The binder covers a mostly helical surface of the bacterial large ribosomal subunit protein bL17, where arginines and lysines lie among leucines and alanines. It is a minibinder of 84 residues in four helices. Every structure and binding outcome here comes from computation, not experiment.

Target sequence: MRHGVKTSKLQRNASHRRALLANQACSLILNGRITTTLAKAKALRPYVEKLITLAKRGDVHSRRLATATIHNTTAVKRLFDEIAPLCAERKGGYTRIVKLGQRLTDSALVAMIEIIDLPREAAEKEEAPATTEATA

Starting binder: SELEEEFRRLFFRVLERLGEKDPPFYKIMKPRYEAFFDEDFEDMKGLAYILAFQALGEEDDDIDFESLEDIIRFLRRLIRELEQ

In silico complex, binder last:
């Protein structure tokens, strides 16, 4: 009785949690950093770091595995074409977690996770305001 | 080491049990993990956090793995719950 309830509770929302990790991995890849709970960040770090390692191999098999993992072609493209080359000489430790303290609403521990080698300046600085859009 | 081999056995056993209830999780994780198994503590700790999140979500935010023995104890507990 009690064991069946624990087993059911243990895997409750498993498919939603899998989707959550995939969606957060996409957000991290596309934005370079995200804020989430510490528990999620601890799971997300190895999740994304294995994706980066996979992308550094660069072959078709690796790209198919990454696509199956995160289901976002824009994120997979950035992972393979931009992030992996920037991390080519780094051997692990592609992300960092910064603890941000407790959230006011539910006291959950909050953290920021970011991809270390992804330059925020490059993404912002190369977007010249207005001149890129002459018609604007 | 003996503990690293025990971790490997427990990891795949837990992965299979979670995959029975969520087959896409198994299909995604198994080939990735088989392709990249580094037998250092930080990698094994990271993989254990993935399993913990998949199995428990955020209901146990106090999970903190300080040693490989902690991880093995946790995985053995998961297997007992999953196989009942």

Each variant carries one or more swaps in the binder and is compared with the working design, the best so far.

Is there reason to worry that L82M weakens binding?

Yes, binding is predicted to worsen. L82, near the end of the binder's fourth helix, rests against target L10 and Q11. Flexible methionine may fit there less well than branched leucine, but the variant cannot be placed reliably on the target, so its contacts are unknown.

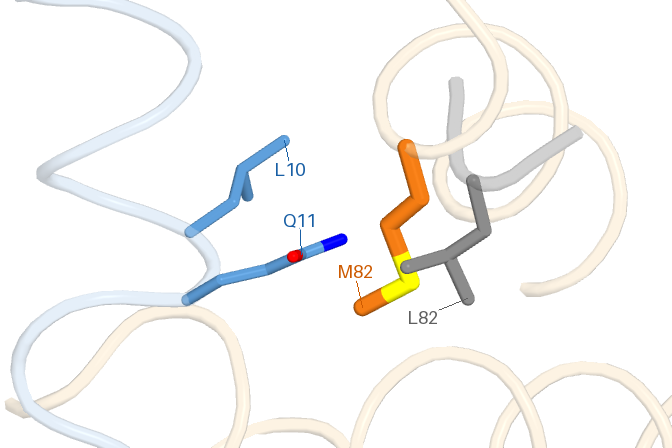
L82M beside target L10 and Q11, with the old side chain gray, the new one orange and target residues blue. Each close-up shows one of several predicted models, with close polar atoms joined by dashes; the text counts only contacts that most of the models share.

Does P24D hurt binding?

Yes, predicted binding is weaker. P24, at the start of the binder's second helix, lies against target R18. Aspartate could in principle pair with that arginine, yet no dependable bound arrangement emerges. Proline's rigidity may help position the helix in this version of the binder.

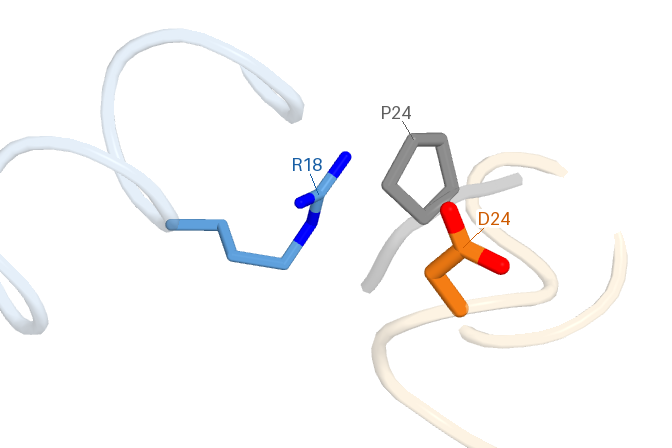
P24D beside target R18.

How does the K21F variant bind compared with the working design?

It is predicted to bind far more tightly and becomes the working design. Lysine, in the binder's first helix, meets only target Q11, whereas phenylalanine covers T7, L10 and Q11. Burying a ring against this patch, and shedding a positive charge near a basic target, probably outweighs the losses elsewhere, including a backbone hydrogen bond from binder F53 to target R17.

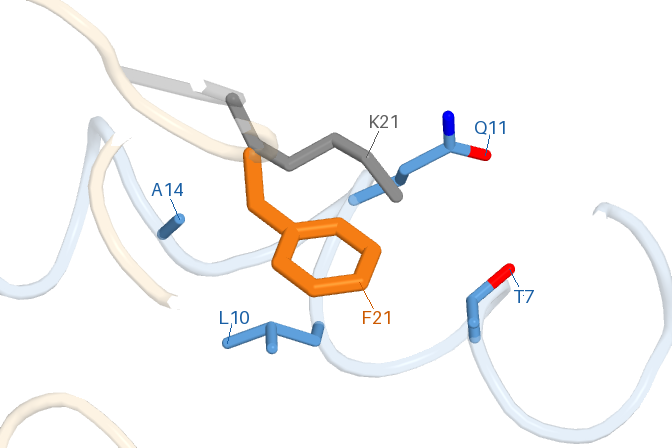
K21F with target T7, L10, Q11 and A14.

Is the E20Y variant a stronger binder than the working design?

No, it is predicted to be far weaker. Binder E20 has no lasting contact with the target. Tyrosine reaches target R18, but the binder shifts, and its F21 leaves target T7, L10 and Q11. The new contact apparently comes at the price of a more valuable one.

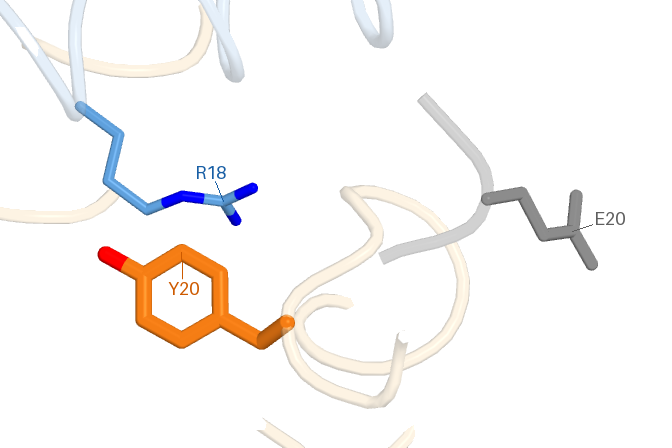
E20Y near target R18, with the old binder laid onto the new pose.

Would the Q54F variant be preferred over the working design?

No, neither is predicted to bind better, so Q54 stays. This glutamine in the binder's third helix hydrogen-bonds to the backbone of target A14 and R18. Phenylalanine instead nestles against target L10, A14, R17 and R18, keeping the main-chain hydrogen bond to R17. The added packing seems to repay the lost polar bonds.

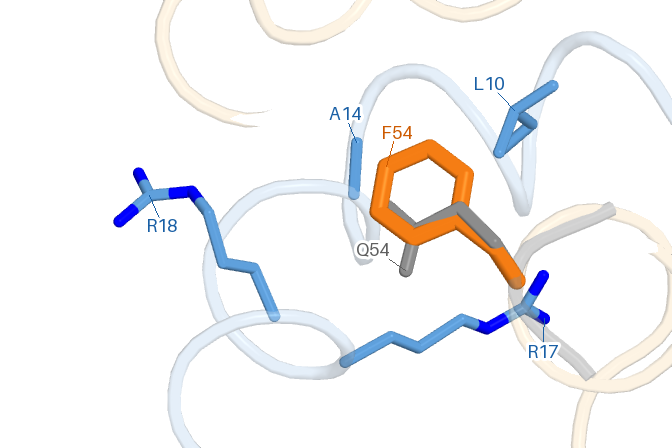
Q54F among target L10, A14, R17 and R18.

Should F25W raise concern about binding?

Yes, modelled binding declines. Binder F25 only grazes target R18. Tryptophan makes fuller contact, but the binder moves: F21 loses target L10, and binder D22 loses target A14 and S15. The larger ring may be displacing its neighbours, and new hydrogen bonds to target Q11 do not appear to compensate.

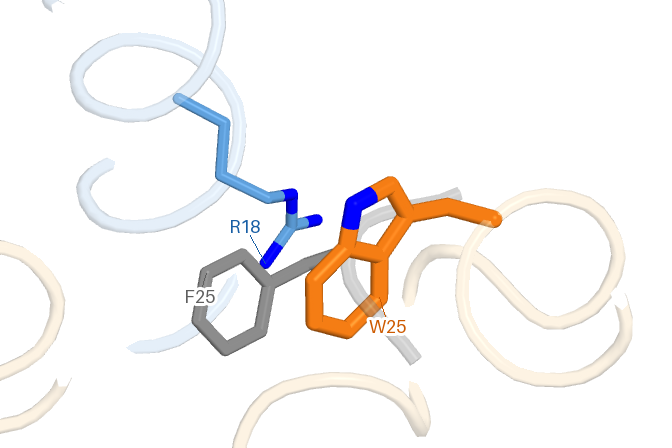
F25W near target R18, with the old binder laid onto the new pose.

Does Q54D harm binding?

Yes, the predicted loss is large. Glutamine reaches the backbone of target A14 and R18, while the aspartate variant has no trustworthy placement. Since phenylalanine is tolerated here, lost side-chain hydrogen bonds are unlikely to be the whole reason. A short, charged group probably provides neither glutamine's hydrogen-bond donor nor phenylalanine's packing.

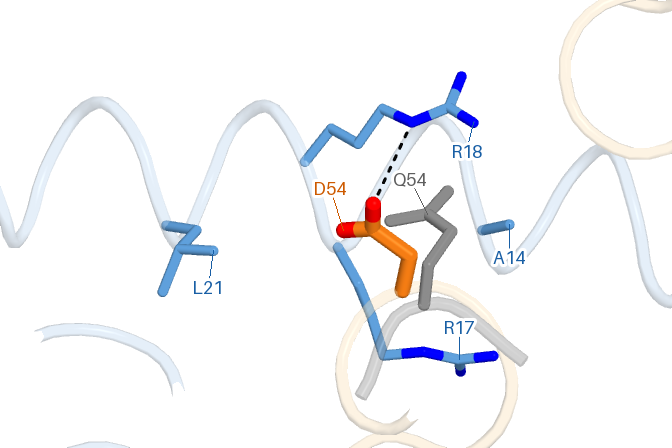
Q54D with target A14, R17, R18 and L21.

How does the Y49N variant compare with the working design?

It is predicted to bind much more weakly. Y49, in the binder's third helix, leans on target K42, and with asparagine the complex becomes uncertain. An aromatic ring offers a broad face to a lysine side chain, which a small amide probably cannot replace.

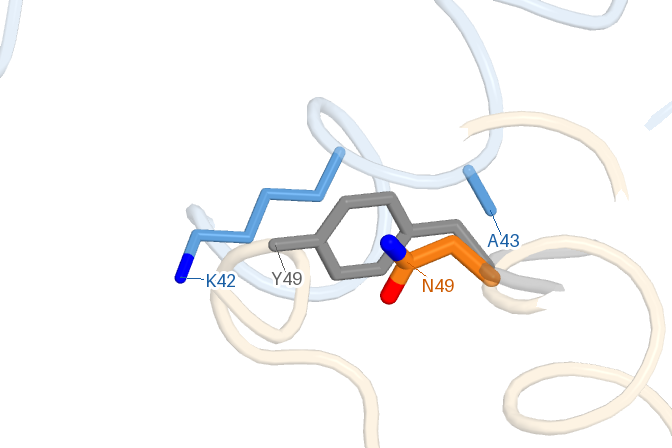
Y49N near target K42 and A43, with the variant laid onto the earlier design's pose.

Does the G46R variant bind more strongly than the working design?

No, its computed binding is far weaker. Binder G46, also in the third helix, just brushes target P46. The arginine variant finds no convincing fit. Glycine may be what lets the helices approach closely, while arginine adds both bulk and positive charge against a basic surface.

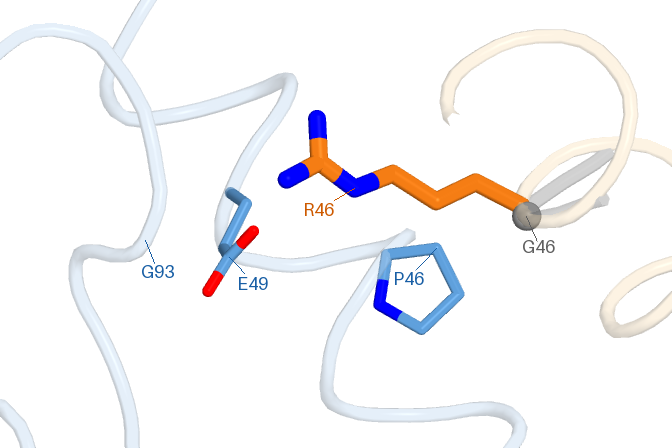
G46R near target P46, E49 and G93, with the variant laid onto the earlier design's pose.

Would E20L+F21Y+E58S be the better choice for engaging the target?

No, the working design is predicted to bind better. Binder L20 gains target A14 and R18, but Y21 holds none of phenylalanine's contacts. Binder S58 hydrogen-bonds to target T37 and gives up the salt bridge to K40. The binder also shifts, pulling its D22 off target A14, S15 and R18. No one swap can be singled out.

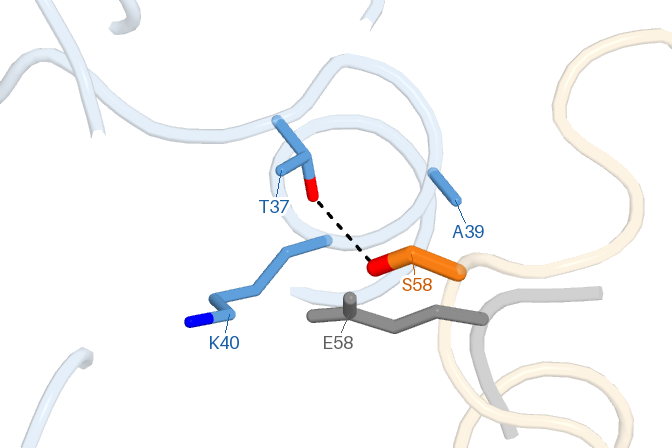
E58S beside target T37, A39 and K40.

Is E58D a cause for worry?

No, it is expected to improve binding, and it is carried forward. Glutamate, in the loop after the binder's third helix, forms a salt bridge with target K40. Aspartate keeps that bridge and adds packing and a hydrogen bond with target T37. The shorter acid may suit the loop in this design, although glutamate also reaches T37 in the starting binder.

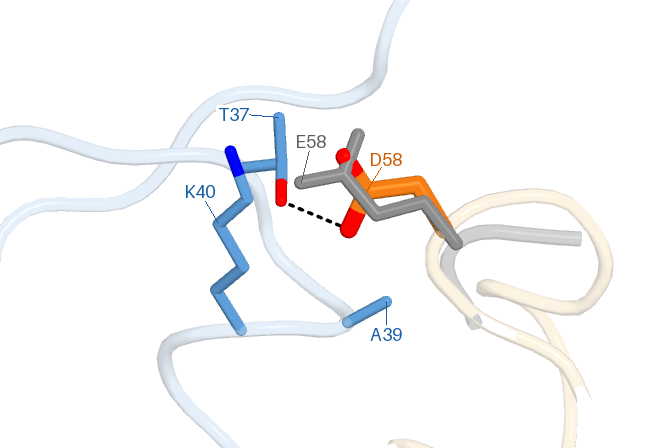
E58D beside target T37, A39 and K40.

Does P24E hurt binding?

Yes, predicted binding falls sharply. Proline touches target R18, whereas glutamate finds no steady partner. The binder repositions, with its L18 and F21 losing target L10 and its D22 losing target A14. As with P24D, this version of the binder may rely on proline to hold the region in place.

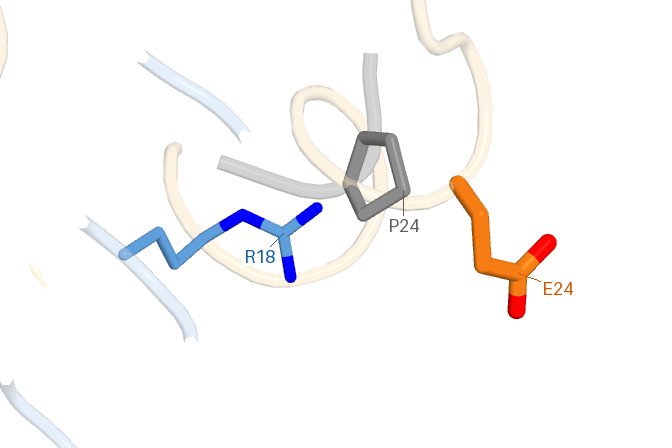
P24E beside target R18.

How does F36W+Y49E+R77Q bind relative to the working design?

It is modelled as far weaker. Beforehand, binder F36 sits against target L54 and R57, binder Y49 meets target K42, and binder R77 skims target G4. The variant's position is too uncertain to give new contacts. Losing the Y49 ring is a plausible contributor, given Y49N, but these swaps are not tested separately.

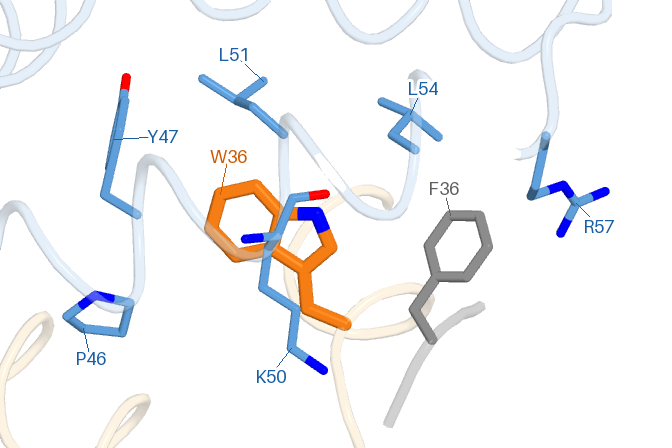
F36W near target K50, L54 and R57, with the variant laid onto the earlier design's pose.

Is F36E+F53I+Q54F a stronger binder than the working design?

No, it is predicted to be much weaker, with no reliable complex. It removes both the binder's F36 ring and its F53 ring, which lies among target R17, L21, K40 and A43. Q54F alone makes little difference in an earlier design, so suspicion falls on the lost rings, though their shares are unknown.

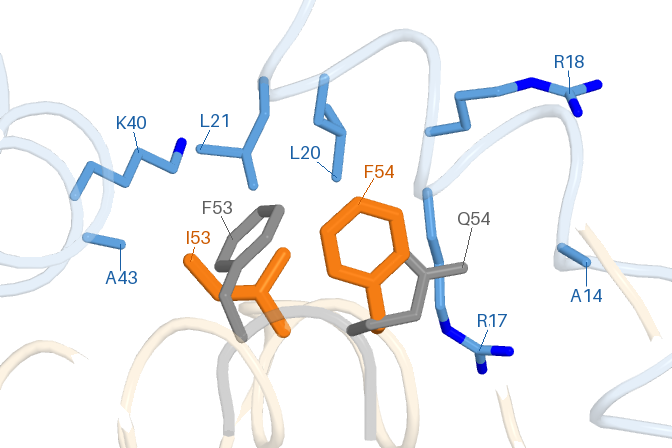
F53I+Q54F among target A14, R17, R18, L20, L21, K40 and A43.

Would R32M+D58E+D61E be preferred over the working design?

Yes, it is predicted to bind better, and all three swaps are kept. Binder M32 lies against target K50, replacing arginine's hydrogen bond to the target Y47 backbone. Binder position 58 returns to glutamate, keeping target K40 but losing T37. Binder position 61 moves from target A39 and L109 to M1 and R2. Removing a positive charge near target K50 may help, but the gain belongs to the combination.

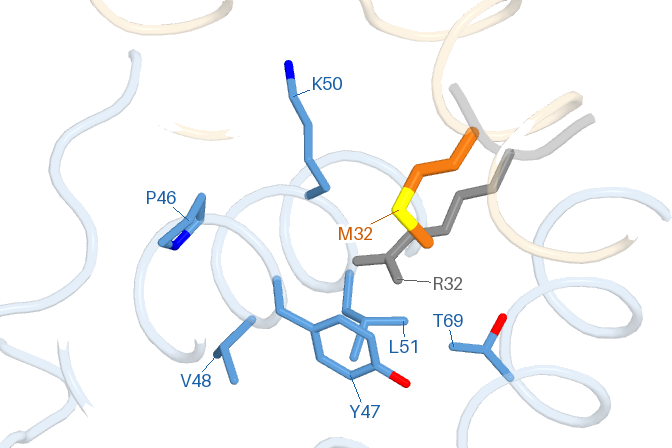
R32M near target Y47, K50, L51 and T69.

Should P24E be a concern in this working design?

No, it seems to leave predicted binding alone, and proline stays. Glutamate now rests on target R18 as proline does, and binder M32 gains target L65. The same swap is very costly before R32M+D58E+D61E, which suggests that the interface now depends less on proline.

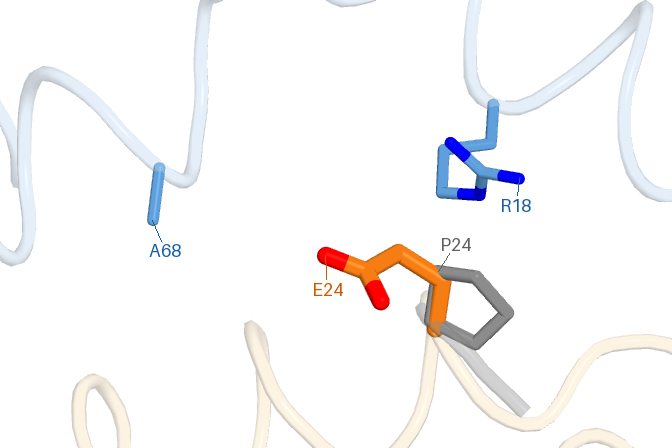
P24E with target R18 and A68.

Does D60A impair binding?

No, it helps in the prediction and joins the working design. In the binder's loop, aspartate only skims target R2, and alanine only skims target A39. The gains lie elsewhere: binder F53 meets target A39, and binder E61 gains target L109 and a backbone hydrogen bond to K42, although binder L82 loses target V5. Alanine may let the loop settle more favorably.

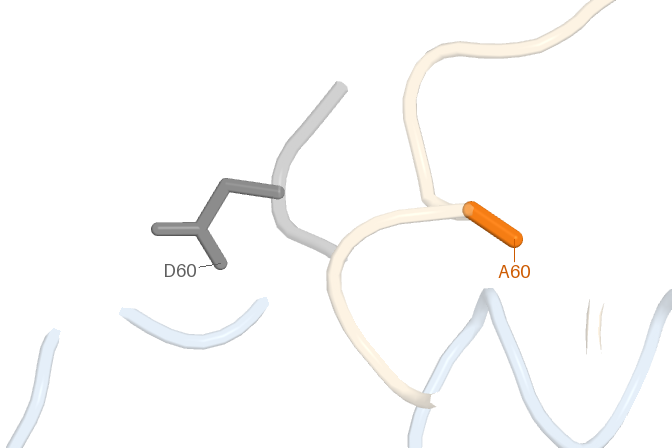
D60A, with the old binder laid onto the new pose and no target residue close enough to draw.

How does the P24Q variant bind compared with the working design?

Its predicted binding is about the same, so proline is retained. Glutamine contacts target R18 just as proline does. Together with the second P24E result, this suggests that the position now accepts longer polar side chains without benefiting from them.

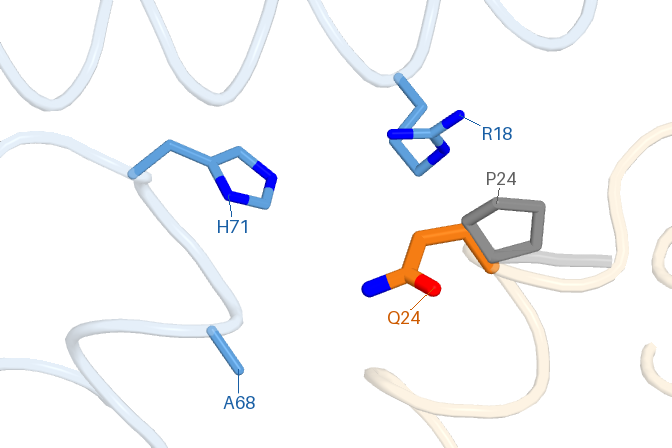
P24Q with target R18, A68 and H71.

Is the F21I variant a stronger binder than the working design?

No, the two are predicted to be equivalent, and F21 stays. Isoleucine keeps target L10 and Q11 but loses T7, and some contacts elsewhere lapse, including binder L18 with target L10. Hydrophobic cover of target L10 and Q11 may matter more than aromatic character.

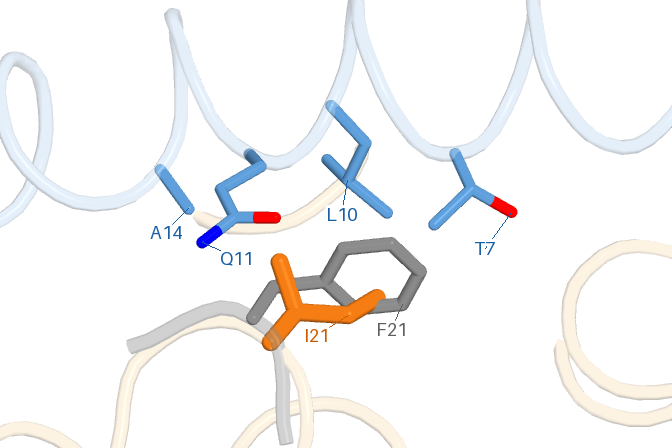
F21I with target T7, L10, Q11 and A14.

The best design overall carries K21F+R32M+D60A+D61E and is predicted to bind far better than the start, with a confidently modelled interface.

Final binder: SELEEEFRRLFFRVLERLGEFDPPFYKIMKPMYEAFFDEDFEDMKGLAYILAFQALGEEAEDIDFESLEDIIRFLRRLIRELEQ

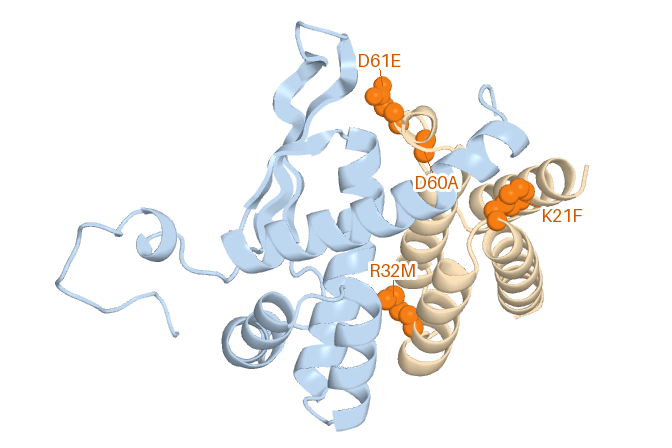
The whole final complex, with the target pale blue, the binder pale orange and side chains that differ from the start as orange spheres.

The predictions favor a binder that lays hydrophobic side chains along this target's helices and meets its positive charges with well-placed acids. Binder position 21 does best with phenylalanine or isoleucine against target L10 and Q11. The binder's Y49 ring appears important against target K42, and its F36 and F53 pack broadly, though they are changed only in combinations. Binder position 46 favors glycine over arginine, and position 54 accepts glutamine or phenylalanine but not aspartate.

In the final model, binder D22, D43, E58 and D64 pair with target R18, K50, K40 and K42, respectively. Either acid makes the bridge from binder position 58, but acid is not favored everywhere: position 60 does better with alanine. Binder M32 and E61 are supported only as part of a group, and P24 is never bettered.

The predictions argue against enlarging binder positions 20 and 25 toward target R18, which draws position 21 away from its patch, and against placing a bulky positive side chain where the helices approach closely.